# Side-chain swaps in a nanobody against a Rhodobacterales DUF3489 protein

The target is a DUF3489 domain-containing protein from Rhodobacterales.

Target sequence: MAISTQKRAPRSNAGAGGRITKKDQLIKLLGQKNGADIKAISDKFGWQLHSTRAALSGLRKAGYELDTQKLEGKPARYTILSIPPLAEVQLDAA

Starting nanobody, numbered sequentially rather than by an antibody scheme: DVQLVESGGGLVQPGGSLRLSCAASESSFSDYFMAWYRQGPGEQRELVAVITTNDKIRYADSVKGRFTISRDNAKNMVYLLMSNLRPEDTAVYYCNRIFYEPWGQGTQVTVSS

Predicted structure:
Amino acid sequence: MAISTQKRAPRSNAGAGGRITKKDQLIKLLGQKNGADIKAISDKFGWQLHSTRAALSGLRKAGYELDTQKLEGKPARYTILSIPPLAEVQLDAA
Amino acid sequence: DVQLVESGGGLVQPGGSLRLSCAASESSFSDYFMAWYRQGPGEQRELVAVITTNDKIRYADSVKGRFTISRDNAKNMVYLLMSNLRPEDTAVYYCNRIFYEPWGQGTQVTVSS
């Protein structure tokens, strides 16, 4: 498979501080040692629960392995256990 | 914020080895996915290796079998052991928490005969 070597300058919407997608922000959040529960994820991104669940499902489909902790009476907590092969990890998918 | 200091780069002949080091001033690397990136002349910065909080590891196909990422949580250090170096490995190498900013200065690796 030919890999493009074409150099691209960052677009104006990806400034010097590096704009990352909501998917990337979710990966950052769940990649920390303790992850986050589904309510905290929803609150951080301004999502309804069903949107949060869809985003988590999207990560699994993209090859991320998620640990899900469900304790009685507590919101589900998610942590990333592994990532997909690096060719599939997008650094600036915006 | 976290300051990242990469070191260990240099000029090396093809087939040689180098060990890069990454230190942080304040953050515990054990709490984050840590990565090595590289940027060759005129190229985009690319991921080279990632180590997760559970010590699971991924490498770019171009370096698999030749590079080894590791961390020492007691010293808050991340390393990249590079073996069997090739001219195409010439780049500035950076470490960071995955998807985080800012970047350190990087360390230059030059592989030339």

Nothing here is measured: all structures and effects on binding are computed predictions.

## Y32F, F33W, V50I and F99T

The first mutant combines Y32F, F33W, V50I and F99T, and predicted binding is greatly diminished. In the starting nanobody, Tyr32 rests on target Gln32, Phe33 on target Gly31, Ile80 and Ile83, Val50 on target Ile83 and Leu86, and Phe99 on the target's helical Asp24, Ile27 and Lys28. The mutant has no reliable pose, so the loss cannot be traced to any one contact. The starting design remains the running best.

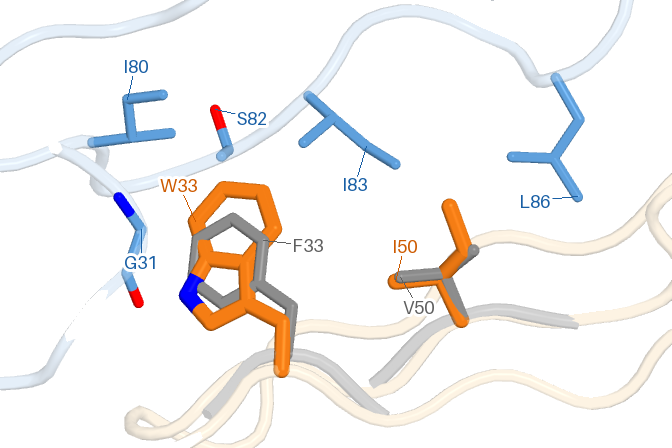
F33W and V50I, overlaid on the earlier pose, with old side chains in gray, new ones in orange, and target Gly31, Ile80, Ser82, Ile83 and Leu86 in blue. Each close-up shows one of several predicted models, with close polar atoms joined by dashes; the text goes by what most predictions agree on, which may be fewer bonds.

## D31T, F33D, T53N and R58K

According to the prediction, the mutant with D31T, F33D, T53N and R58K binds far worse than the running best. Beforehand, binder Asp31 shares a backbone hydrogen bond with target Lys33, while binder Arg58 bonds to the backbone of target Ile83 and lies along Ile83 to Leu86. No dependable complex emerges afterwards. A carboxylate at the nonpolar position 33 and the loss of arginine's guanidinium group are both plausible costs.

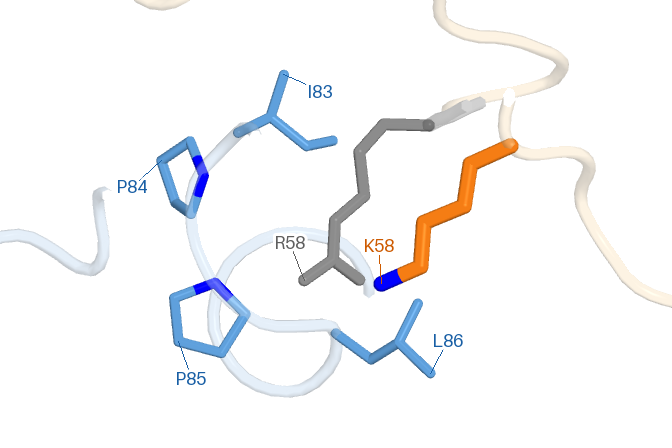
R58K beside target Ile83, Pro84, Pro85 and Leu86.

## K56I, R58V, Y59M and F99M

The set K56I, R58V, Y59M and F99M is predicted to be strongly affinity-reducing. It removes the charge that pairs binder Lys56 with target Glu65, the hydrogen-bonding side chain of binder Arg58, and the ring that binder Phe99 lays on the target helix. The mutant's placement is uncertain, but aliphatic side chains, taken together, appear to be poor substitutes for these groups.

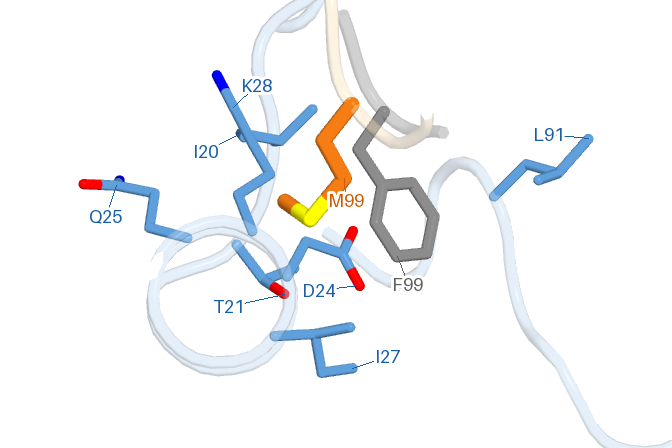
F99M, overlaid on the earlier pose, near target Ile20, Asp24, Ile27, Lys28 and Leu91.

## D31T, F33Q, Y59S and I98L

Here D31T, F33Q, Y59S and I98L are examined. Modelled binding falls sharply. In the running best, Tyr59 only grazes target Leu86, and Ile98 only grazes target Lys28. Binder Phe33 is more fully engaged, so a polar glutamine facing target Ile80 and Ile83 is a reasonable suspect. With no trustworthy pose and several swaps at once, that remains an inference.

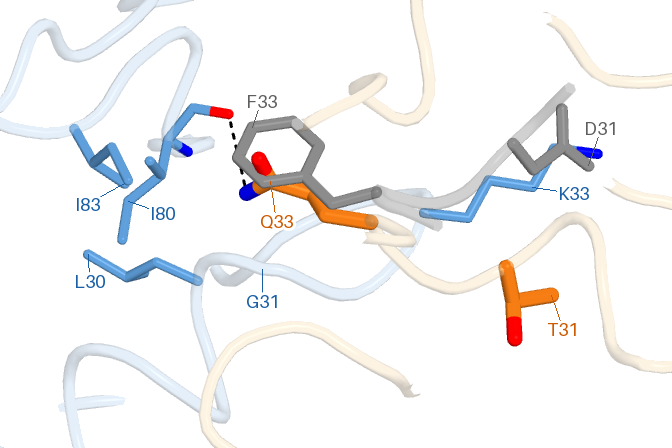
F33Q and D31T with target Leu30, Gly31, Lys33, Ile80 and Ile83.

## V50I

The V50I mutant is predicted to bind far worse than the running best. Val50, in the binder's CDR2, sits against target Ile83 and Leu86. Isoleucine keeps the hydrophobic, branched character and adds just one carbon, yet the complex can no longer be placed with confidence. The site probably has little spare room. This swap alone could account for the first mutant's result, although that does not clear its companions.

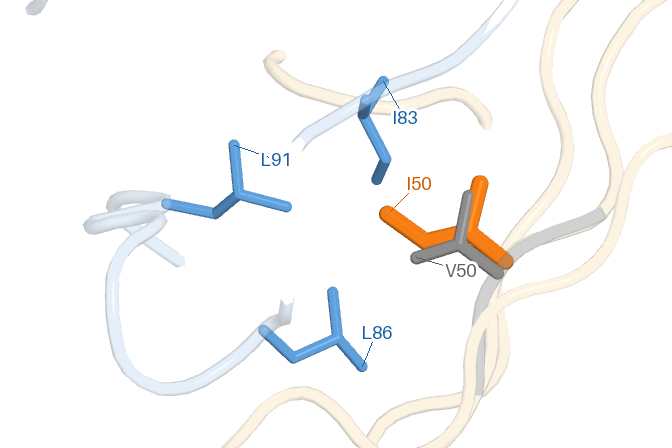
V50I among target Ile83, Leu86 and Leu91.

## Y59K

Y59K is computed to be affinity-reducing. Binder Tyr59 makes only glancing contact with target Leu86, and the lysine mutant has no well-defined pose, so the contacts do not explain the loss. The tyrosine may help support the nanobody's own CDR2.

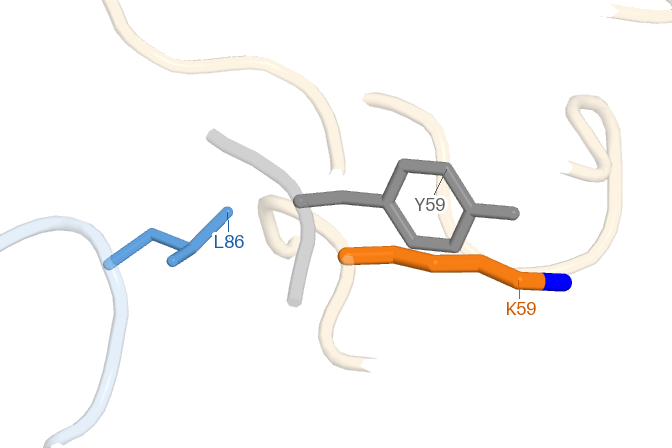
Y59K next to target Leu86.

## F99D

With F99D, expected binding is greatly diminished. Phe99, in the binder's CDR3, covers target Asp24, Ile27 and Lys28. Aspartate gives up that broad nonpolar face and could bring a negative charge close to target Asp24. Either effect might explain the loss, though the mutant yields no reliable structure to check.

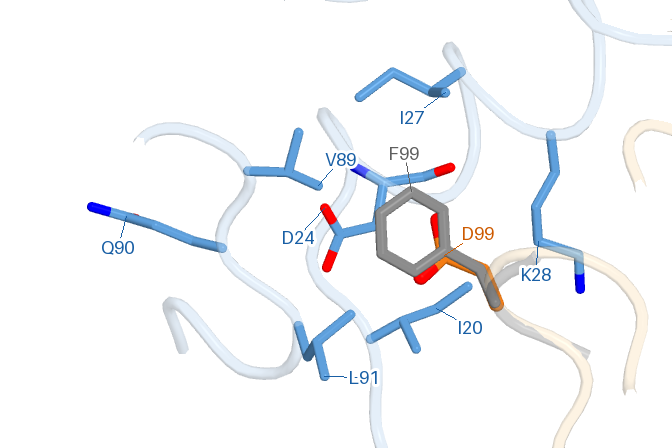
F99D, overlaid on the earlier pose, near target Ile20, Asp24, Ile27, Lys28 and Val89.

## F33I

According to the prediction, the F33I mutant binds far better than the running best. Binder Ile33 retains the contacts with target Gly31 and Ile80 and gives up the one with Ile83. Elsewhere, binder Thr52 gains a hydrogen bond to the backbone of target Leu81, and binder Lys56 settles against target Ser82. A smaller side chain that is still hydrophobic seems to let CDR2 close onto the target strand. F33I is carried forward.

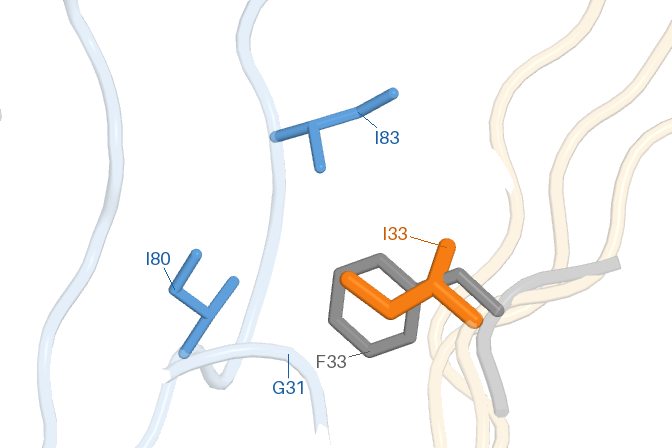
F33I with target Gly31, Ile80 and Ile83.

## F99I

F99I is predicted to be strongly affinity-reducing. In the running best, Phe99 spans target Asp24, Ile27, Lys28 and Val89, whereas the isoleucine mutant finds no convincing pose. Hydrophobicity alone appears insufficient here, and the reach and flat face of a ring may be needed. The same exchange thus has opposite predicted effects at binder positions 33 and 99.

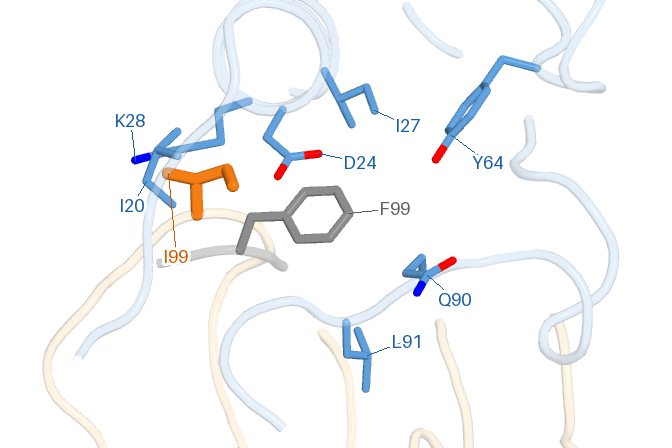
F99I, overlaid on the earlier pose, near target Ile20, Asp24, Ile27, Lys28 and Leu91.

## N54A

Here N54A is examined, and predicted binding is enhanced. Binder residue 54 leans on target Leu81 both before and after, so the contacts offer no direct explanation. A methyl group may suit the leucine better than an amide, which is costly to strip of water. N54A joins the running best.

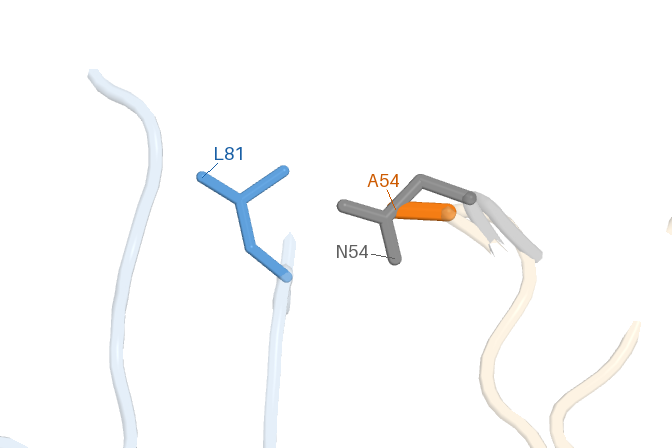
N54A against target Leu81.

## I33L, K56R, I98L and E101D

The mutant with I33L, K56R, I98L and E101D is predicted to bind worse than the running best. Binder Leu33 gains a backbone hydrogen bond with target Gly31 but loses the contact with target Ile80. Binder Arg56 adds a salt bridge to target Glu65, and binder Leu98 stays marginal. Binder Asp101 meets target Asn13 and Ala14, where the glutamate only brushed Gly18.

New contacts therefore do not guarantee a gain. Losing the hold on target Ile80 may outweigh them, but I33L is not tested alone. None of the swaps is kept from this mutant.

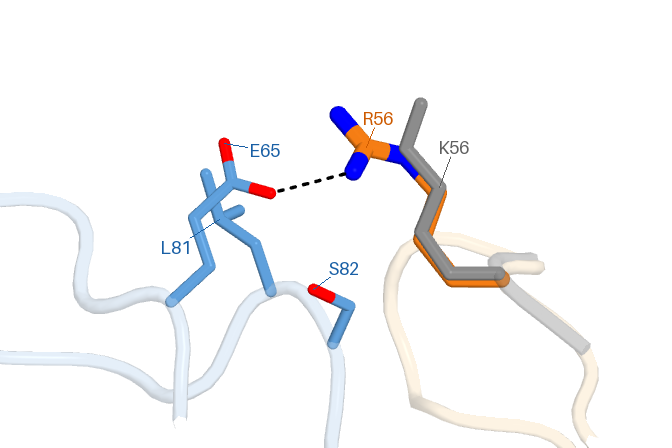
K56R with target Glu65, Leu81 and Ser82.

## R58F

R58F is computed to be strongly affinity-reducing. Binder Arg58 runs along target Ile83, Pro84, Pro85 and Leu86 and donates a hydrogen bond to the Ile83 backbone. A phenyl ring could in principle stack on prolines, but it cannot supply that bond, and the mutant has no credible pose. The site seems to call for arginine's combination of a long, flexible stem and a polar tip.

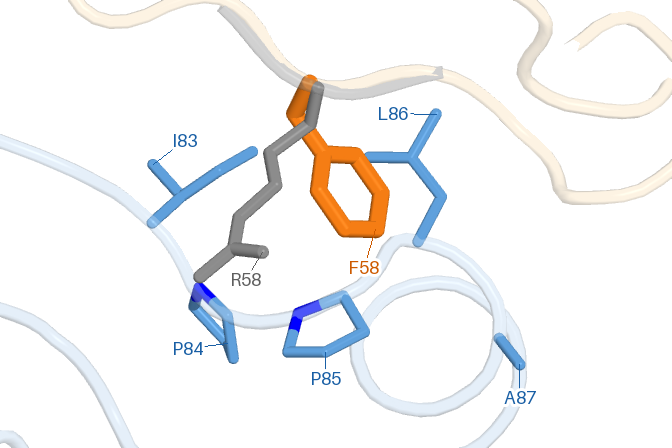
R58F, overlaid on the earlier pose, along target Ile83, Pro84, Pro85, Leu86 and Ala87.

## V50P, R58G, Y59K and I98Q

This mutant brings together V50P, R58G, Y59K and I98Q. Modelled binding is greatly diminished. Binder Val50 and Arg58 both contact target Ile83 and Leu86. Glycine deletes one of these side chains, and proline may distort the strand that carries the other, while Y59K is already unfavorable alone. The bound arrangement is unresolved, and the individual costs cannot be separated.

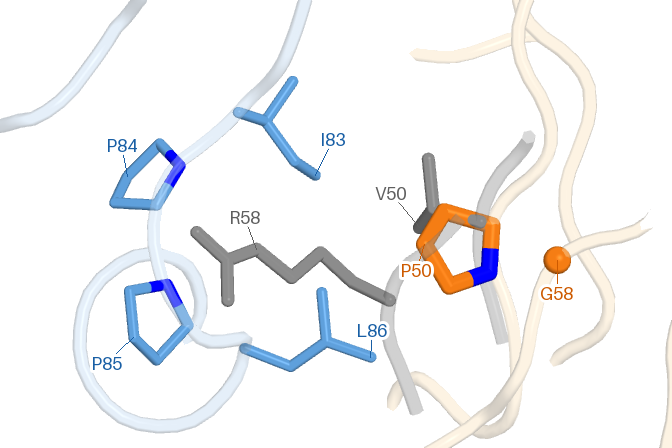
R58G and V50P, overlaid on the earlier pose, with target Ile83, Pro84, Pro85 and Leu86.

## F29L, K56R and I98L

According to the prediction, the mutant with F29L, K56R and I98L binds better than the running best. Binder Lys56 lies on target Leu81 and Ser82 but by now lacks its original salt bridge to Glu65. Arginine keeps the packing and restores the bridge. Binder residue 29 has no steady target contact in either form, residue 98 remains peripheral, and binder Leu47 loses contact with target Gln90.

The salt bridge is an attractive explanation, but K56R and I98L also occur in the unfavorable mutant containing I33L and E101D, so the accompanying swaps matter. All three swaps are carried forward.

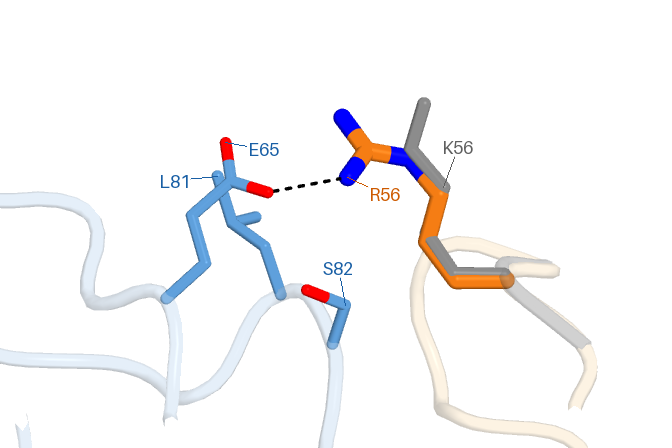
K56R beside target Glu65, Leu81 and Ser82.

## T53V, F99Y and Y100F

Together, T53V, F99Y and Y100F are predicted to be roughly affinity-neutral. Binder Tyr99 keeps a ring on the target helix, adds a hydrogen bond to target Asp24, and contacts target Ile20 in place of Val89. Binder Phe100 stays on target Lys28 but forfeits the hydrogen bond to target Gln32. Binder Val53 meets target Lys33 as threonine does, while binder Asp31 loses a salt bridge to that lysine and simply rests against it. Gains and losses may cancel, and the running best is unchanged.

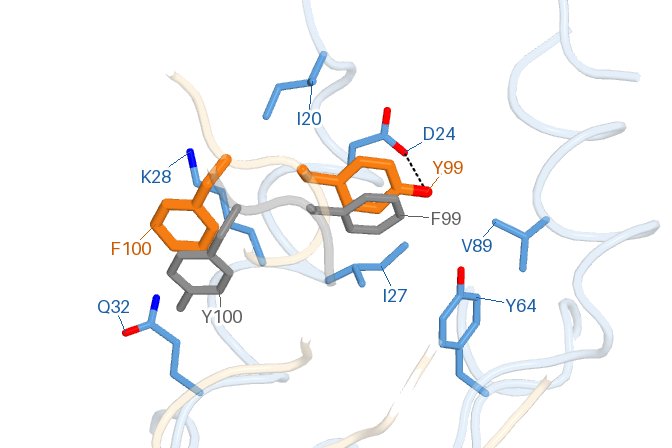
F99Y and Y100F with target Ile20, Asp24, Ile27, Lys28, Gln32 and Val89.

## M34V, L98I, F99Y and Y100F

Here M34V, L98I, F99Y and Y100F are examined. Predicted binding is enhanced. Binder Tyr99 again bonds to target Asp24, and the hydrogen bond to target Gln32 and the salt bridge to target Lys33 are again lost.

This time the target's C-terminal segment is more fully engaged. Binder Tyr99 contacts target Leu91 and Asp92 and pairs backbone to backbone with Leu91, on which the restored binder Ile98 also rests. In the nanobody framework, Tyr37 bonds to the backbone of target Leu91 and touches Asp92, and Leu47 regains target Gln90.

Since F99Y and Y100F bring no net gain alongside T53V, the difference presumably involves M34V, L98I or the retained Thr53. Binder residue 34 makes no steady target contact, so any effect there would be indirect. This mutant becomes the running best.

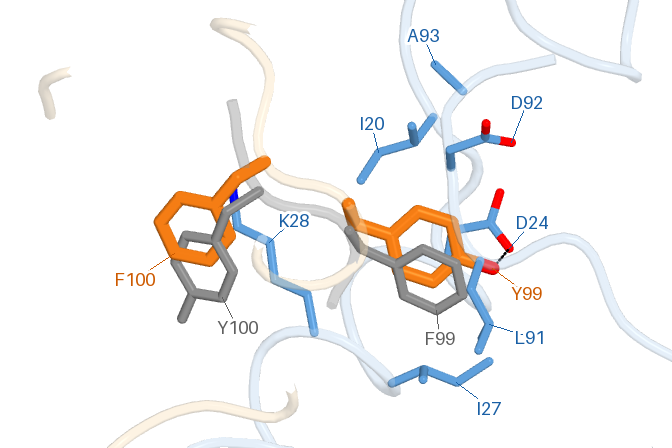
F99Y and Y100F with target Ile20, Asp24, Ile27, Lys28, Leu91 and Asp92.

## S30R, Y32F, R56F and F100G

The mutant with S30R, Y32F, R56F and F100G is expected to bind worse than the running best. Binder Arg30 puts a positive charge near target Lys33, which serine only skims. Binder Phe56 keeps target Ser82 but loses Leu81 and the Glu65 salt bridge. Binder Gly100 scarcely reaches target Lys28, while binder Phe32 preserves the contact with target Gln32.

The hydrogen bonds from binder Tyr37 and Tyr99 to target Leu91 also disappear. New ones, from binder Ile33 to target Gly31 and from binder Arg97 to target Lys28, apparently do not compensate. These swaps are not kept.

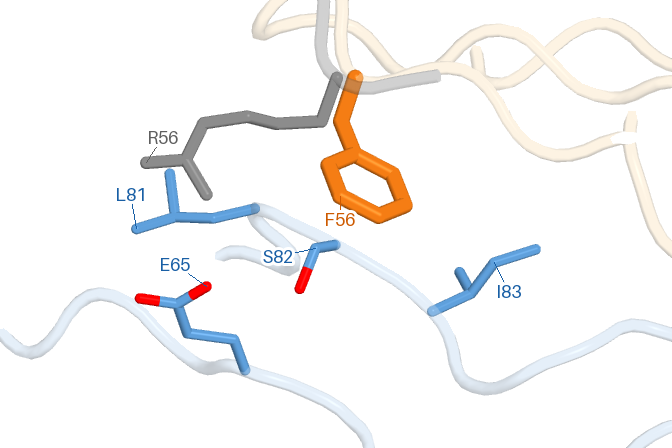
R56F with target Glu65, Leu81, Ser82 and Ile83.

## The design with F29L, F33I, M34V, N54A, K56R, F99Y and Y100F

The overall best design carries these swaps, with position 98 back at its original isoleucine. It is predicted to bind far better than the starting nanobody, and its interface is modelled with confidence.

Final sequence: DVQLVESGGGLVQPGGSLRLSCAASESSLSDYIVAWYRQGPGEQRELVAVITTADRIRYADSVKGRFTISRDNAKNMVYLLMSNLRPEDTAVYYCNRIYFEPWGQGTQVTVSS

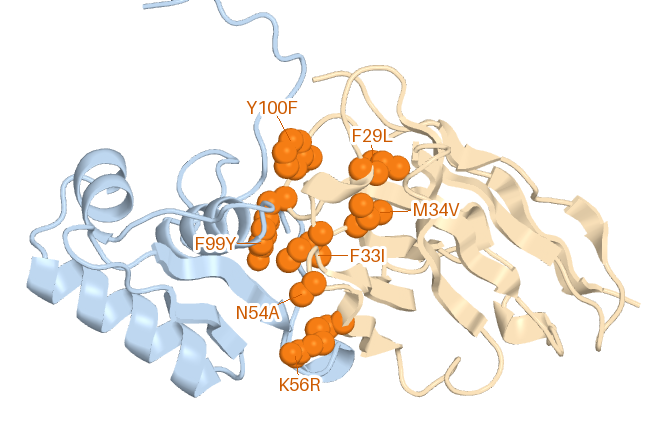
The whole final complex, with the target in pale blue, the binder in pale orange, and side chains that differ from the start as orange spheres.

## What the target wants from a binder

Along the target stretch from Ile80 to Leu86, the predictions favor compact nonpolar side chains on the binder: isoleucine at 33, valine at 50 and alanine at 54. They also favor arginine at 58, lying along the target's prolines and bonding to the backbone of its Ile83. Each of these preferences is supported by a single swap. Arginine at binder position 56, paired with target Glu65, is supported only in combination.

Against the target helix at Asp24, Ile27 and Lys28, the predictions favor an aromatic ring at binder position 99. In the best design this is tyrosine, flanked by Ile98 and Phe100, and it joins framework Tyr37 and Leu47 in holding the target segment around Leu91.

The predictions argue against enlarging binder Val50, replacing Arg58, putting lysine at 59, or exchanging the ring at 99 for an aliphatic or acidic group. On the weaker evidence of combined swaps, they also disfavor a polar residue at binder position 33, glycine at 100, a nonpolar residue at 56, and a positive charge beside target Lys33.